# Minibinder substitutions against a MaoC-like domain-containing protein

The target is a MaoC-like domain-containing protein from Bacillaceae.

Target sequence: MCVRISRTLTITEEKIKQYAFLSGDFNQIHLDQKEAERYKFKEPIAHGMLTMGLTLEIASSFTEKGMRISTYEMQFIKPIFQNDLIYIVAKKKKQDYGSIYLEITGRKQNELVVRGELALERLSSIHFNNATKESGM

Starting minibinder: MVEELVRRLFARYGYKVEELRKTPDGSIRLRVRDIEDDHEIVIRFDGGDSDDDARAVFSLALQLLVFLAAQQGRPEDAFADVRAALREYLAEQ

All structures and outcomes described here are computed predictions, not experimental measurements.

## The third helix and the strand edge

The first candidate carries L86T, in the binder's third helix, where leucine rests against target S23. Its predicted binding is far better than the starting design's. Threonine keeps that contact and adds a hydrogen bond to the backbone of target L22. The small hydroxyl-bearing side chain probably satisfies a polar group that leucine can only cover. This candidate becomes the parent.

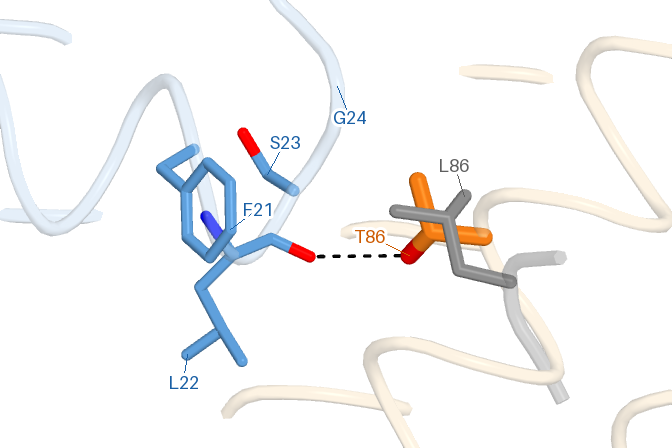
L86T beside target L22 and S23, with the old side chain gray, the new one orange and target residues blue. Throughout, dashed lines are the polar contacts of just the one model drawn; some don't hold up in repeat predictions, and the text doesn't count them.

The next candidate combines H39E, Q63T and the reversion T86L. Binder H39, in the third strand, hydrogen-bonds to target E121 and the I69 backbone; Q63, in the second helix, touches target G53; T86 bonds to target L22. Predicted binding is much weaker. The hydrogen bonds from positions 39 and 86 disappear, E39 brings like charge near target E121, and T63 makes only faint contact. Each could contribute.

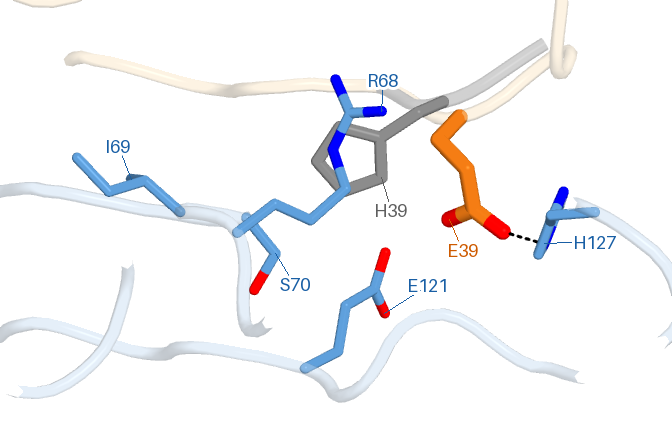
H39E with target R68, I69, S70 and E121.

E40Q, D46T and Q63L follow. Binder E40 grazes target I69 and S70, D46 pairs through its backbone with target M74 and F76, and Q63 meets target G53. The computed strength of binding grows. Positions 40 and 46 keep their contacts, while L63 reaches target Y19 and M49 as well. Leucine plausibly suits this largely nonpolar patch, although its effect is not isolated. All three substitutions are carried forward.

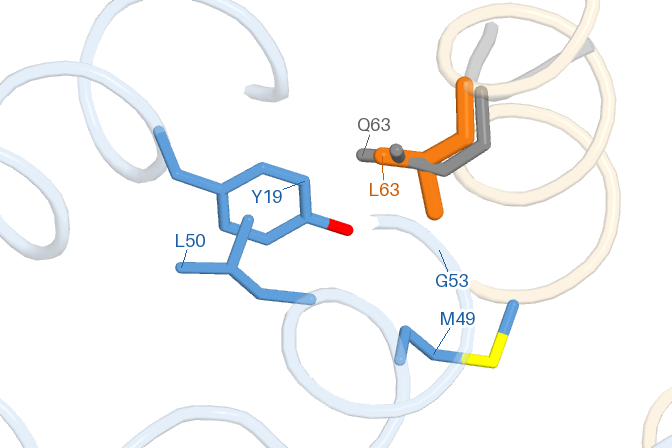
Q63L with target Y19, M49, L50 and G53.

## Around target R68 and Y72

E36L, H39F and Q40M replace a binder loop glutamate that brushes target N130 and A131, the hydrogen-bonding histidine, and a glutamine in slight contact with target I69 and S70. Relative to the parent, predicted binding deteriorates. L36 and M40 engage little or nothing. F39 covers the same target residues as histidine but forms no hydrogen bonds, suggesting that a ring alone is insufficient here.

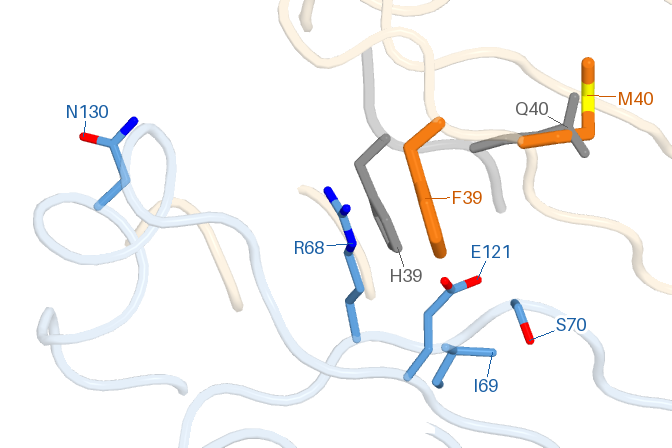
H39F and Q40M with target R68, I69, S70 and E121.

In the candidate with D34L, E36D and D38E, the original D34 forms a salt bridge with target R68, E36 skims target N130 and A131, and D38 has no stable partner. The modelled hold on the target is looser. L34 hardly reaches the arginine, D36 makes no lasting contact, and E38 only grazes target H127. Losing the charge pair is the likeliest cause.

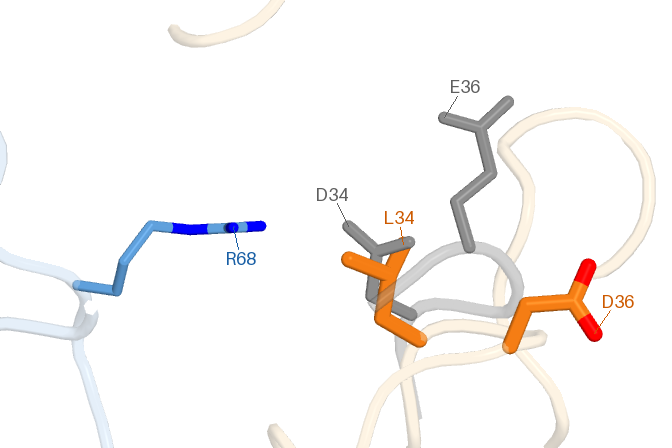
E36D and D34L near target R68.

H39M, I43M and T46A all alter the third strand, where H39 bonds to target I69 and E121, I43 lies against target Y72, and T46 pairs with target M74 and F76. Binding is predicted to be worse. M43 and A46 preserve their contacts, whereas M39 touches target R68 and E121 without hydrogen bonding. This again points to the histidine's polar contacts, though the other substitutions may contribute.

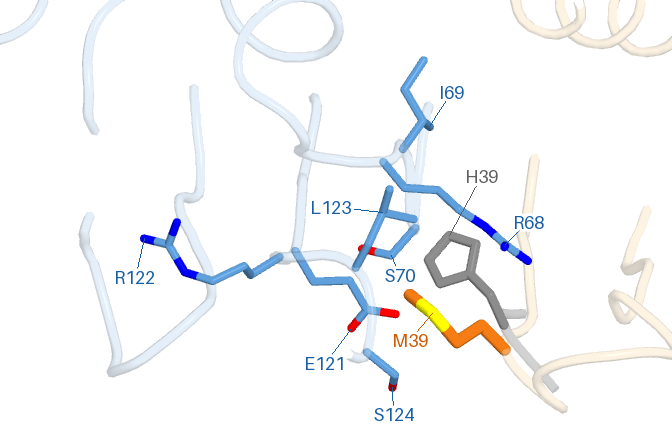
H39M with target R68, I69, S70 and E121.

## Helical contacts and the paired strand

L60Y, L62F and R83V change helical residues that touch target M49, S23 and F21, respectively. Predicted binding is much weaker. Y60 stays on target M49, F62 meets target Y19 and L22, and V83 also meets L22. Binder F79 and V82 lose their contacts with that leucine, so the larger rings may disturb how the helices sit.

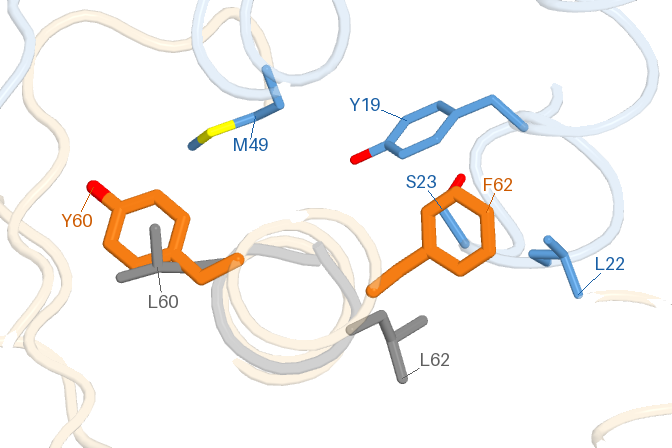
L62F and L60Y with target Y19, L22, S23 and M49.

V42A, I43K and R44A fall in the middle of the third strand. Binder V42 and R44 make backbone hydrogen bonds along target S70, Y72 and M74; I43 contacts target Y72; and R44 forms a salt bridge with target E73. The computed strength of binding shrinks sharply. No reliable bound arrangement emerges, so new contacts cannot be assigned. Alanines may weaken the strand and cannot form the salt bridge, while lysine puts charge at a hydrophobic position.

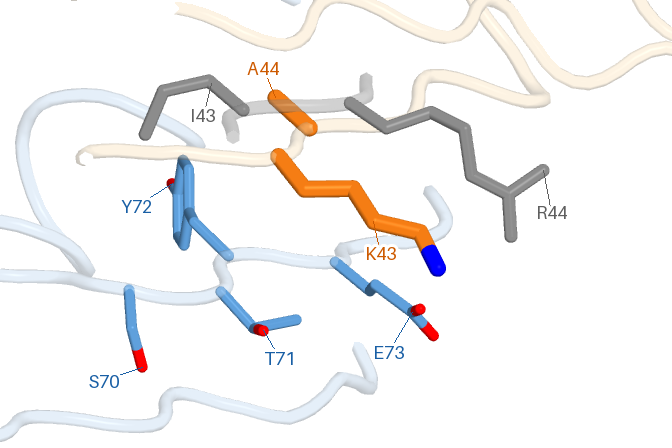
R44A and I43K with target S70, T71, Y72 and E73.

D37S, L60E and Q71N replace a salt-bridge partner of target R68, a leucine against target M49, and a glutamine against target T63. Predicted binding deteriorates greatly. S37 gives up the bridge, and E60 places a carboxylate against nonpolar methionine. Either change may outweigh the hydrogen bond that N71 gains with target T63.

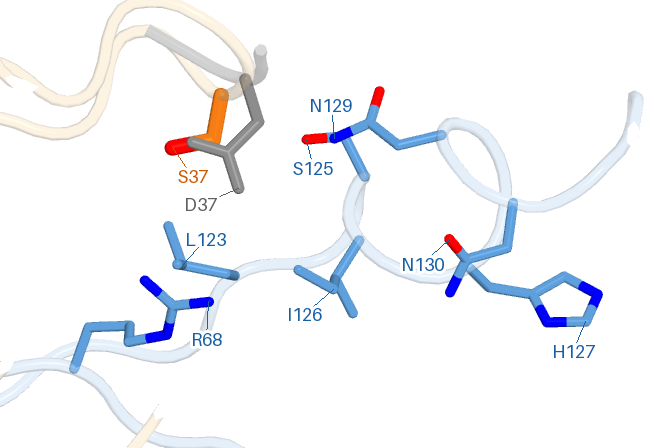
D37S with target R68, L123 and S125.

M1G, Q40E and I43V change the binder's unengaged first residue, the glutamine skimming target I69 and S70, and the isoleucine against target Y72. The modelled hold is neither appreciably firmer nor looser. G1 and E40 behave like their predecessors, and V43 touches target M52 and Y72 only lightly. A smaller hydrophobic residue appears tolerable at 43. The parent is retained.

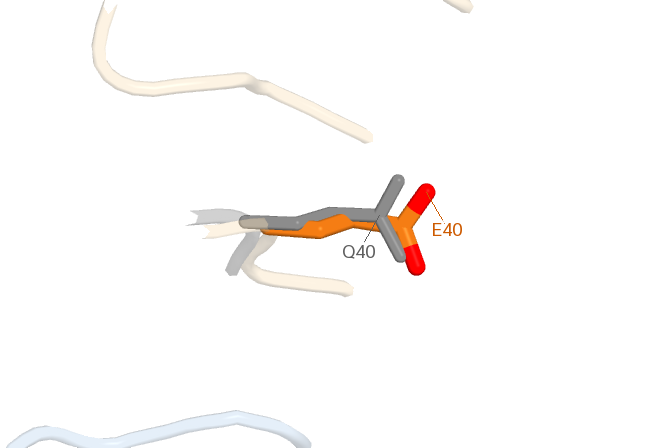
Q40E, with no target residue close enough to be drawn.

## The helices and target residues 18–25, M49 and T63

Q71E alone alters the second-helix glutamine resting against target T63. Its predicted binding is roughly equivalent to the parent's. Glutamate hydrogen-bonds to that threonine, but the bond may merely repay the cost of taking a charge partly out of water. The substitution is not kept.

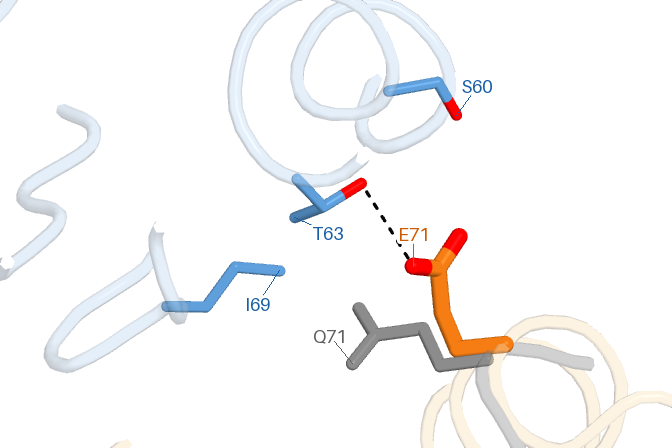
Q71E with target S60, T63 and I69.

R55Q replaces a second-helix arginine that forms a salt bridge with target D25. Predicted binding is about the same. Glutamine remains against D25 and hydrogen-bonds to the backbone of target S23, apparently exchanging one polar interaction for another of similar value. The parent stays unchanged.

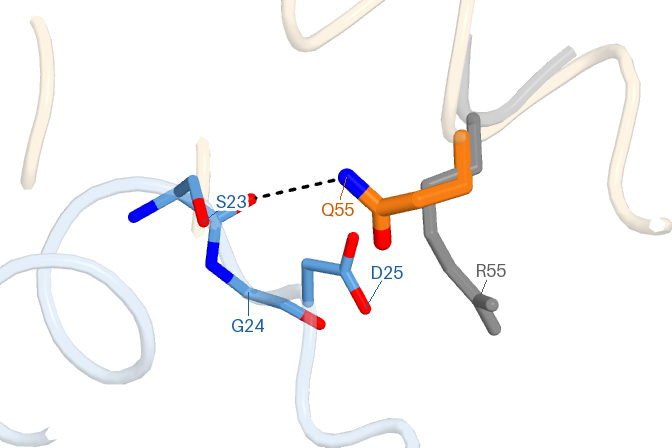
R55Q with target S23, G24 and D25.

F79I changes a third-helix phenylalanine lying against target L22. The computed strength of binding largely persists. Isoleucine only brushes target Q18 and L22, while binder L62 gains contact with target Y19. The ring therefore seems dispensable, but the parent keeps it.

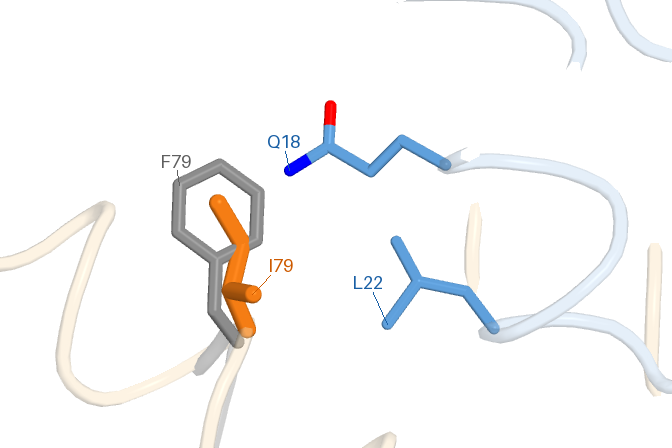
F79I with target Q18 and L22.

The next candidate joins I41A, R55Q and Y89F. Binder I41 contacts target I69, R55 pairs with target D25, and Y89 has no consistent partner. Relative to the parent, predicted binding improves. A41 withdraws to slight contact, Q55 again bonds to the target S23 backbone, and F89 grazes S23. Binder I43 and L60 gain contact with target M52, and F45 with target F76, while H39 loses its bond to target E121. Since R55Q alone is neutral, the gain presumably involves I41A, Y89F or the combination; the contacts do not settle which. This candidate becomes the parent.

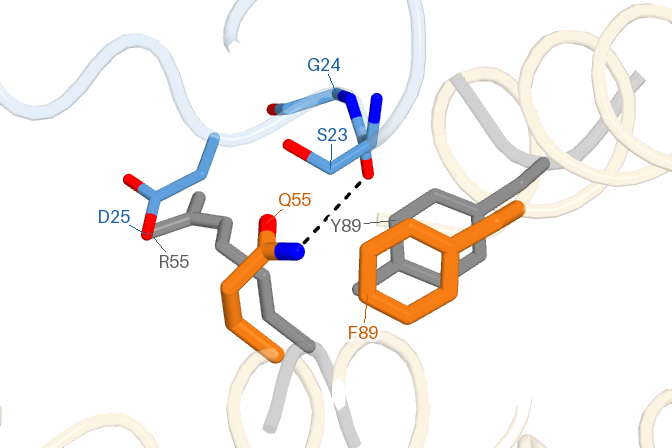
R55Q and Y89F with target S23, G24 and D25.

S59G removes a second-helix side chain that sits against target M49. The modelled hold on the target is looser. Glycine scarcely touches target Y19 and M49, and binder L64 and F67 lose contact with target I69 and S60, respectively. Both reduced packing and glycine's low helix propensity could be responsible.

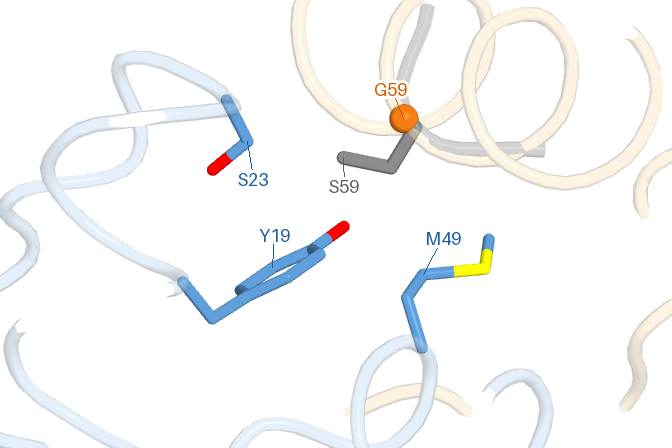
S59G with target Y19, S23 and M49.

Another candidate combines S59G with Q40E and G47D. In the parent, S59 meets target M49, Q40 skims target I69, S70 and E121, and loop residue G47 grazes target F76. Predicted binding is worse. E40 remains marginal, D47 finds no stable partner, and the losses at binder L64 and F67 recur. S59G may suffice to explain the decline.

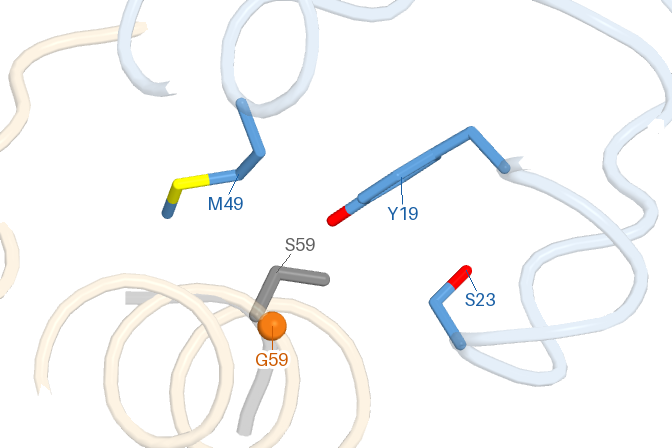
S59G, from the combined candidate, with target Y19, S23 and M49.

## The final interface

The best design carries E40Q, I41A, D46T, R55Q, Q63L, L86T and Y89F. It is predicted to bind far better than the start, with a confidently modelled interface.

Final sequence: MVEELVRRLFARYGYKVEELRKTPDGSIRLRVRDIEDDHQAVIRFTGGDSDDDAQAVFSLALLLLVFLAAQQGRPEDAFADVRAATREFLAEQ

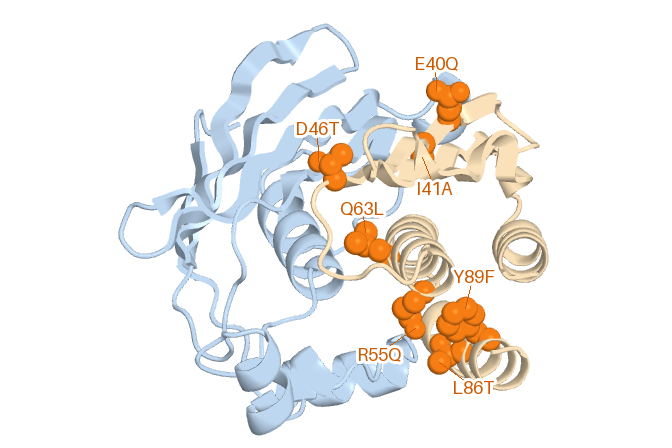
The final complex, with the target pale blue, the binder pale orange and side chains that differ from the start shown as orange spheres.

The predictions favor a binder strand whose residues 42, 44 and 46 pair with the target backbone from S70 to F76. Alongside it, they favor histidine at 39 bonding to the target I69 backbone, arginine at 44 facing target E73, and aspartates at 34 and 37 near target R68. Hydrophobic binder residues at 43, 45, 60, 63, 64 and 67 cover target M49, M52, G53, L56, I69 and Y72. Threonine at 86, bonding to the target L22 backbone, is the clearest individual gain, and serine is preferred over glycine at 59. Binder positions 40, 55, 71 and 79 tolerate the alternatives tried.

The predictions disfavor glycine at 59 and leucine at 86. With less certainty, because these changes occur only in combinations, they also argue against replacing binder H39, removing the acids near target R68, placing charge at 43 or 60, and introducing aromatic rings at 60 and 62.